# Design review: a nanobody against a cyanobacterial toxin

The target is a toxin from Cyanobacteriota, and the sequence used here may be a single domain of it.

Target sequence: MSQFRISSQAAGDIENIWKYVAQNNSKAADKMFDTLRTTFPKLAKFPQMGKERPELASSLRSFPVKSYLIFYRAIDQGIEIVRILHGSQDIEGIFHDLENTEDE

Starting nanobody (VHH) sequence: QVQLVESGGGLVQPGGSLRLSCAASGFTFSDYTMIWVRQAPGKGPEWIAYILSSGSDLRDDSTKGRFTISRDNAKNTLYLQMTSLKPEDTALYYCARTQPNKGDFGYRGPGTQVTVSS

The predicted pose of the binder on its target:
């Protein structure tokens, strides 16, 4: 059975996205959350849907949702959602920091 | 100091129900995403469900809708309602809090044991 797991960083990303969108439009924030929530099981079932991102990290894939990118990787029984970032963010810098933390 | 204390576990027969509670203190509970995790003997941790500060939840379909996460921000309490329990649900259940800028959940409670057996 394919499952998904959300890292602590990705959970924080979702929280921040919801809060940002909800500032003056809680209905839009709920809709964005529902879109993310329904996308995660699809990625778990079909992990190859996302684009491979070896330039960012090994085994990493990304999948676009509106202006955001879901970053995930395969694990033994499904996927782990690693980050959810806005397309305008410094994605390479963010993954460079994450890779260095893992090496230390 | 962040404290999380789980309760409500116990021995239950297959098909039964339990409601787990997680009492939080030492932080502003209403600001944080919370999770329930379980770990069976000899197995790795299994993330069951996540709940945002807003009360919106995320869960894996592995429990087939039998478990419902909820929170009461006024009481600083997280809940897991479990129904239609099966022997494979036997595990130590604990709650955890997200931490920013880290991949793991560093703040967890000691857990409450759920045992589903005839």

Numbering is sequential along each chain and follows no antibody scheme. The site on the toxin takes in an N-terminal strand (Q3 to I6), a helical stretch from S8 to K19, and a helical face bearing F33, R37 and F40. The starting nanobody meets it with all three CDRs and with framework residues W47 and D60.

All complexes here are modelled, and the binding outcomes are predicted from them, not measured. Each mutant is built on and compared with the current lead, the best design up to that point.

## L52→V + F105→D

With L52→V in CDR2 and F105→D in CDR3, the nanobody is predicted to bind far worse than the start. Its L52 originally rests against target I14 and F33, and its F105 against target S7 and S8. The mutant cannot be placed reliably on the toxin. Valine shortens a hydrophobic side chain and aspartate swaps a ring for a charge, so either or both could be responsible.

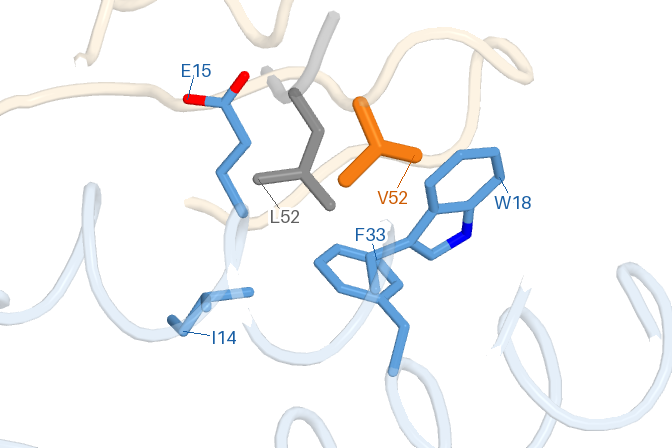
L52→V beside target I14, E15, W18 and F33, with the old side chain gray, the new one orange and target residues blue. These views use one predicted model apiece and draw its polar contacts as dashes; the description keeps to bonds found in a majority of the models.

## D57→L

The CDR2 mutation D57→L is strongly disfavored by the calculation. Binder D57 only grazes target F33 and R37, and the leucine version yields no dependable complex. Such slight contacts do not explain so large a loss.

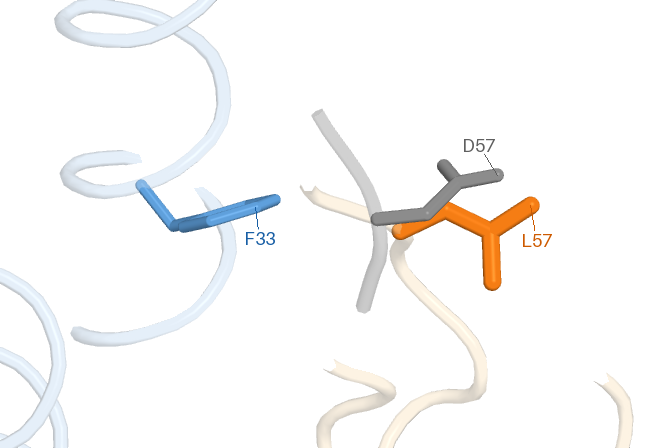
D57→L with target F33.

## D31→G

Predicted affinity decreases with D31→G in CDR1. Binder D31 lies at the fringe of the interface, near target E15 and K19, and the mutant's binding mode is uncertain. Glycine may loosen the loop or remove a weak attraction to target K19.

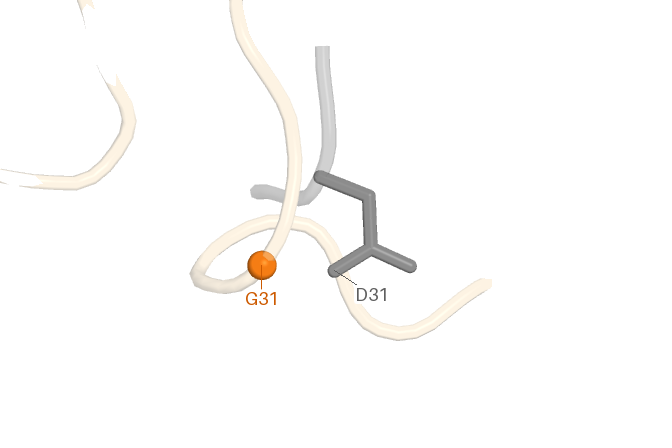
D31→G, with no target residue close enough to be drawn.

## G103→L

Under G103→L in CDR3, the modelled interface deteriorates sharply. Binder G103 forms a backbone-to-backbone hydrogen bond with target S8, while the mutant has no well-defined placement. A branched, nonpolar side chain may be a poor match for these largely polar surroundings. The starting design remains the current lead.

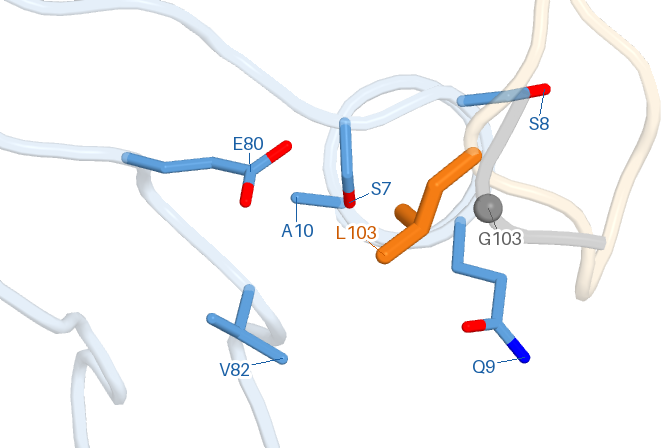
G103→L laid onto the earlier design's pose, with target S7, S8, Q9, A10, E80 and V82.

## S56→K + T98→A

The mutant combining S56→K in CDR2 with T98→A in CDR3 outperforms the start in silico. Binder S56 touches target F33; lysine keeps that contact, reaches target W18 and forms a salt bridge with target D30. Binder T98 only brushes target S8 and A11, whereas alanine settles against S8. Elsewhere, the hydrogen bonds from binder D60 and K102 to the backbones of target F4 and Q9 are lost, as is the contact of binder F105 with target S7.

Lysine plausibly suits this spot because its hydrocarbon stem can lie along aromatic rings while its charged tip meets an acid, though this mutant does not separate the two mutations. Both are carried forward in the current lead.

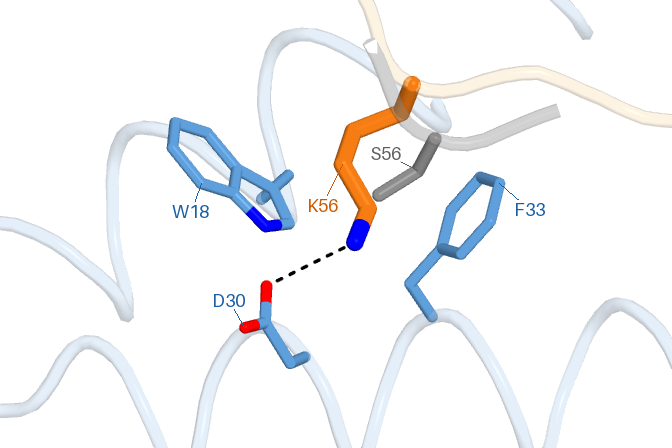
S56→K with target W18, D30 and F33.

## K56→P

K56→P is predicted to bind far worse than the current lead. It removes the lysine that engages target W18, F33 and D30, and no trustworthy complex emerges. Proline cannot supply the salt bridge, and its ring may also distort the CDR2 backbone.

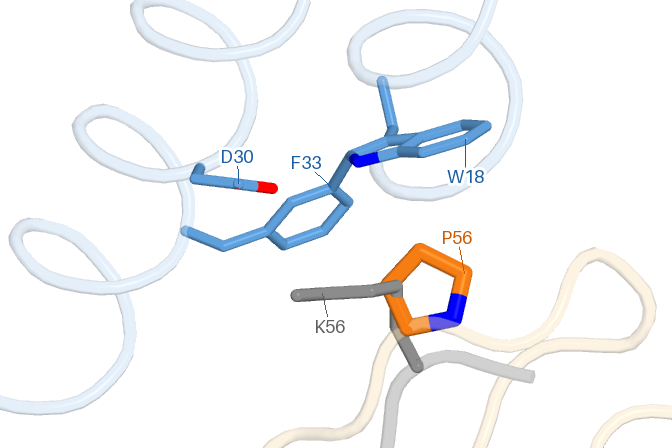
K56→P with target W18, D30 and F33.

## L58→G

The calculation disfavors L58→G in CDR2. In the current lead, L58 sits against target F33 and R37, which glycine hardly reaches. The nanobody shifts: its Y50 gives up a hydrogen bond to the backbone of target I6 and moves onto target I14 and F33, while its D31 gains a backbone hydrogen bond to target K19. These new contacts apparently fail to make up for the leucine's packing.

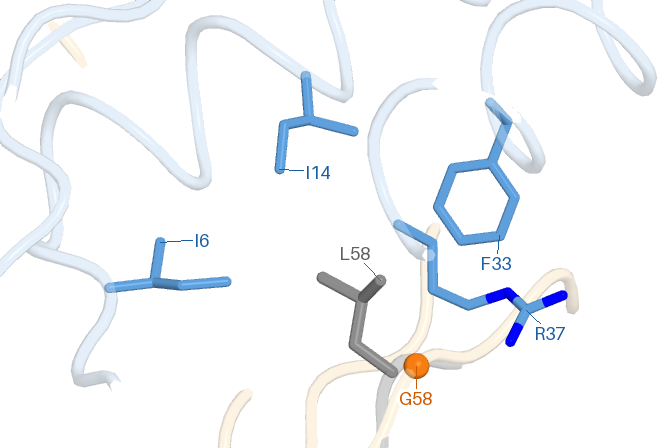
L58→G with target I6, I14, F33 and R37.

## T33→D

Predicted affinity decreases steeply with T33→D in CDR1. Binder T33 contacts target A11 and hydrogen-bonds to target E15. The mutant's own contacts cannot be read with confidence, but replacing a hydroxyl donor with a carboxylate beside a glutamate probably turns attraction into repulsion.

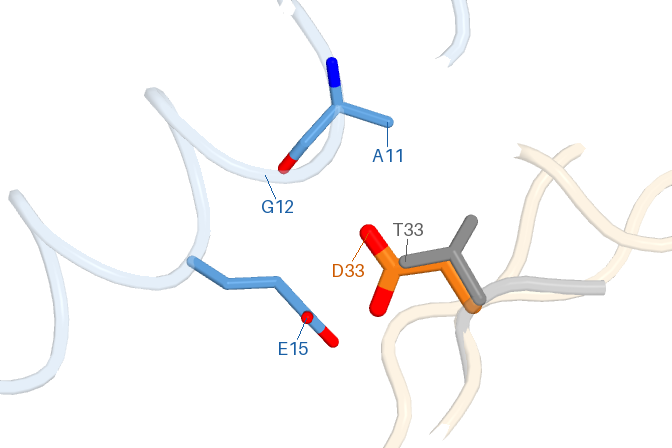
T33→D laid onto the earlier design's pose, with target A11, G12 and E15.

## L52→R

L52→R underperforms in silico by a wide margin. The current lead's L52 lies against target I14 and E15, and the arginine mutant finds no reliable position. Although target E15 offers an opposite charge, arginine is probably too long and polar for the space that leucine fills.

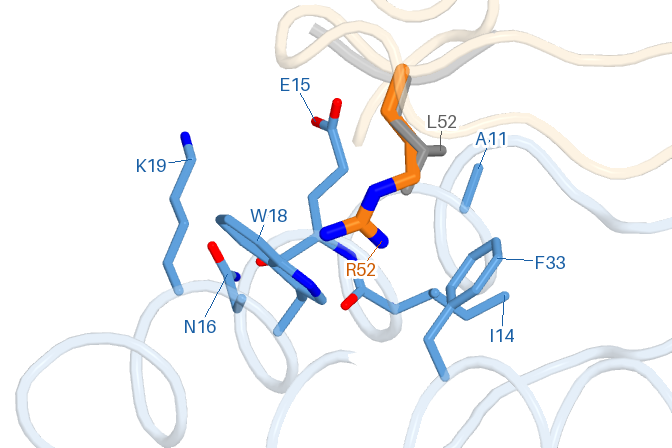
L52→R laid onto the earlier design's pose, among target residues including I14, E15, W18 and F33.

## K56→T

With K56→T, the modelled interface deteriorates greatly. The mutant's geometry is unresolved, but threonine lacks the charge that pairs with target D30 and the length to span target W18 and F33. That may be only part of the cause, since serine at this position gives a defined complex in the starting design. Threonine's branching next to the backbone could add a penalty of its own.

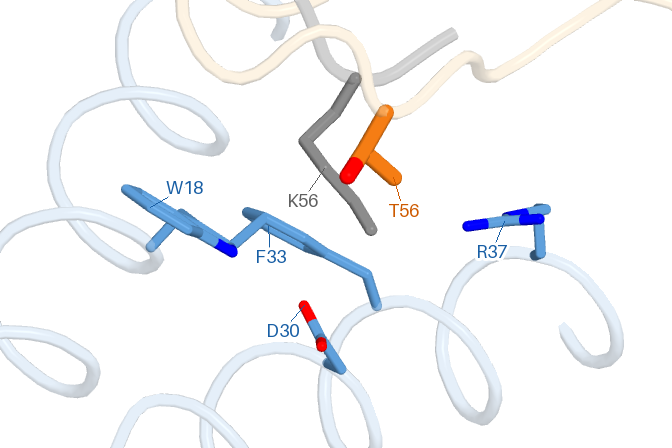
K56→T with target W18, D30, F33 and R37.

## S54→T + D57→V

The CDR2 pair S54→T + D57→V is favored by the calculation. Local contacts change little: binder T54 leans on target W18 as serine does, and binder V57 remains at the edge of target F33 and R37. Farther away, binder D60 and K102 regain their hydrogen bonds to the backbones of target F4 and Q9.

The two β-branched residues may steady CDR2 and help seat the whole nanobody, but neither can be credited alone. This mutant becomes the current lead.

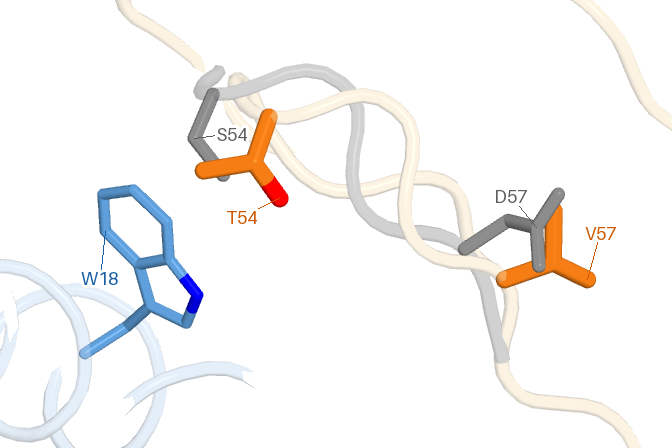
S54→T + D57→V with target W18.

## L58→Y

The L58→Y mutant is predicted to bind much worse. Binder L58 now nestles among target I6, F33 and R37, and with tyrosine the complex cannot be modelled convincingly. Taken with the glycine result, this suggests a space that needs filling but accommodates a large, rigid ring poorly.

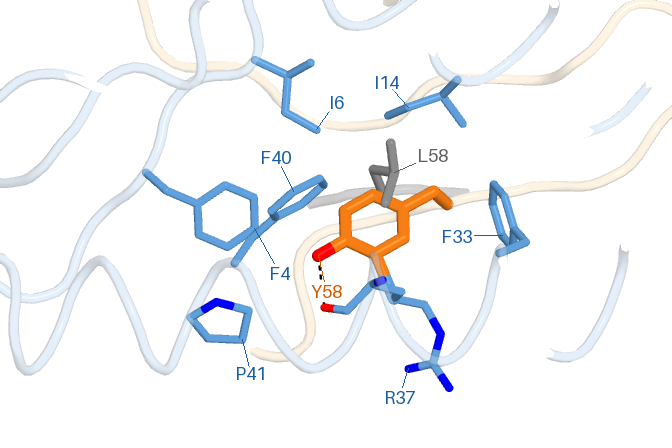
L58→Y among target residues including I6, F33, R37 and F40.

## L52→V + R59→L

Combining L52→V with R59→L in CDR2 greatly decreases predicted affinity. In the current lead, L52 contacts target E15 and F33, while R59 only skims target F4. The mutant's placement is unreliable. L52→V also appears in the disfavored pairing with F105→D, which casts suspicion on the shorter side chain, but neither mutant isolates it.

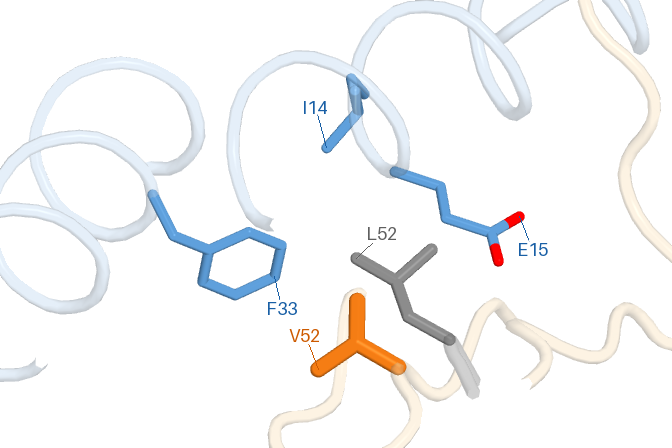
L52→V with target I14, E15 and F33.

## G103→R

Under G103→R in CDR3, the modelled interface improves greatly. Arginine preserves the backbone hydrogen bond with target S8 and adds a salt bridge to target E80. It also comes close to the like charges of target R5 and R73, a cost that the new pairing appears to outweigh.

The earlier leucine result therefore does not mean that only glycine fits here. A flexible side chain with a complementary charge seems able to use a surface that a nonpolar one cannot. R103 joins the current lead.

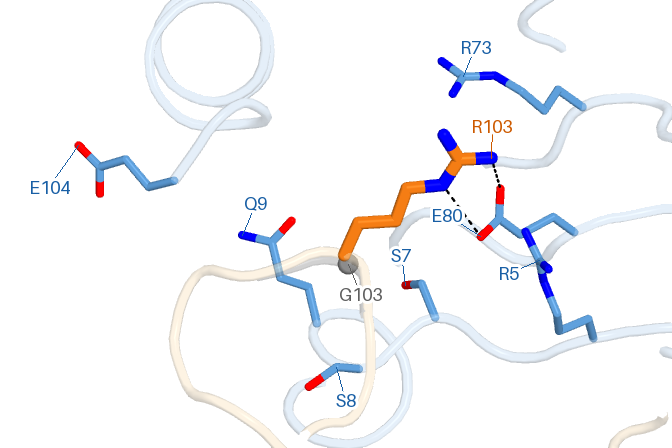
G103→R among target residues including R5, S8, R73 and E80.

## T33→F + S53→K

The calculation strongly disfavors T33→F in CDR1 together with S53→K in CDR2. In the current lead, both positions hydrogen-bond to target E15 through side chain and backbone. In the mutant these bonds vanish: the phenylalanine merely rests on target A11 and E15, and the lysine lies against the like-charged target K19. Binder L52 also loses target I14, binder D60 loses its hydrogen bond to target F4, and binder R103 is no longer close to target R73.

Stripping target E15 of its partners while adding repulsion is a likely explanation, though each mutation's share is unknown.

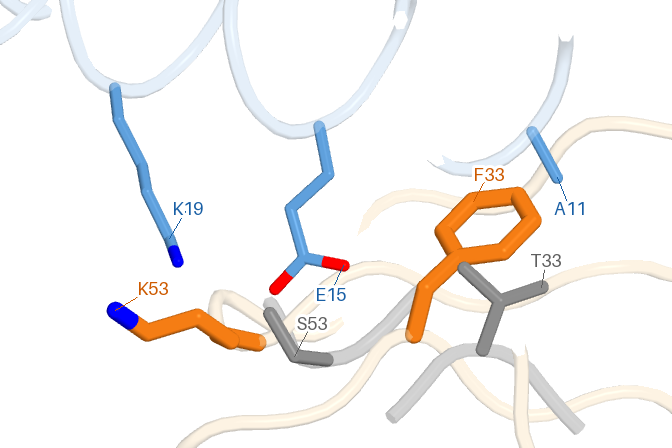
T33→F + S53→K with target A11, E15 and K19.

## T33→L + L52→T

T33→L + L52→T underperforms the current lead in silico. Leucine at binder position 33 touches target A11 and E15 but makes none of threonine's hydrogen bonds. Threonine at binder position 52 retains target F33 and lets go of target I14 and E15. Binder R103 gains a salt bridge with target E102, apparently too little to offset the combined loss of hydrogen bonding and packing.

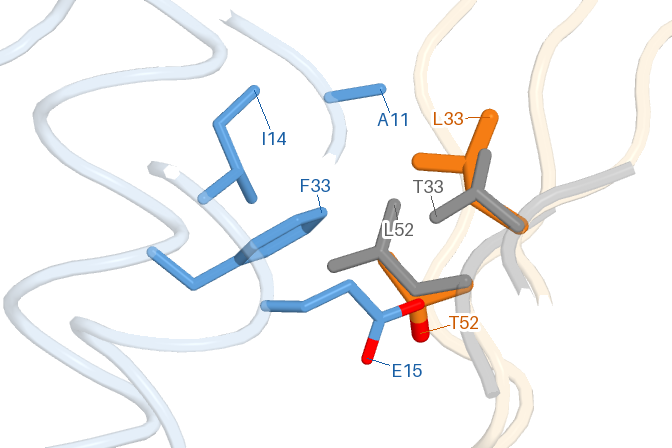
T33→L + L52→T with target A11, I14, E15 and F33.

## L58→Y alongside R103

Made on the current lead carrying R103, L58→Y is again predicted to bind far worse. This time the complex can be read, and tyrosine meets the same target residues as leucine: I6, F33, R37 and F40. Binder D60 loses its packing against target F4. These contacts hardly explain the size of the drop, although a strained fit around the larger ring is possible.

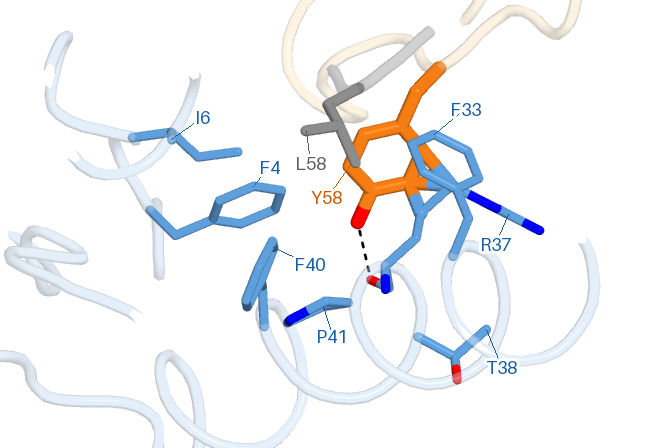
L58→Y among target residues including F4, I6, F33, R37 and F40.

## S54→T + S56→K + D57→V + T98→A + G103→R

The best design overall is the G103→R mutant, which carries these five mutations. It is predicted to bind far better than the start, and its interface is modelled with confidence.

Final sequence: QVQLVESGGGLVQPGGSLRLSCAASGFTFSDYTMIWVRQAPGKGPEWIAYILSTGKVLRDDSTKGRFTISRDNAKNTLYLQMTSLKPEDTALYYCARAQPNKRDFGYRGPGTQVTVSS

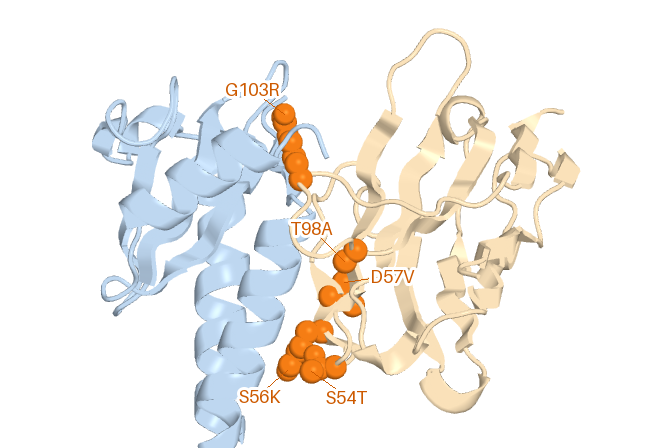
The whole final complex, with the target pale blue, the binder pale orange and the side chains that differ from the start as orange spheres.

## What this target wants from a binder

The predictions favor small hydroxyl residues, binder T33 and S53, as partners for target E15. Beside them, they favor leucines at binder positions 52 and 58 to cover the hydrophobic surface of target I6, I14, F33 and F40. Long, positive side chains are favored where they can reach an acid: binder R103 with target E80, and binder K56 with target D30.

Binder T54, V57 and A98 are supported only as members of paired mutations. Binder W47, Y50 and D60 hold the target's N-terminal strand, and the backbones of binder Q99 and K102 engage target S8 and Q9, but these positions are untested.

On the binder, the calculations argue against an acid at 33, arginine at 52, glycine or tyrosine at 58, proline or threonine at 56, and leucine at 103. They also disfavor the combinations that put bulky residues against target E15 or shorten binder L52. Even lightly contacting positions call for care, since D31→G and D57→L both decrease predicted affinity.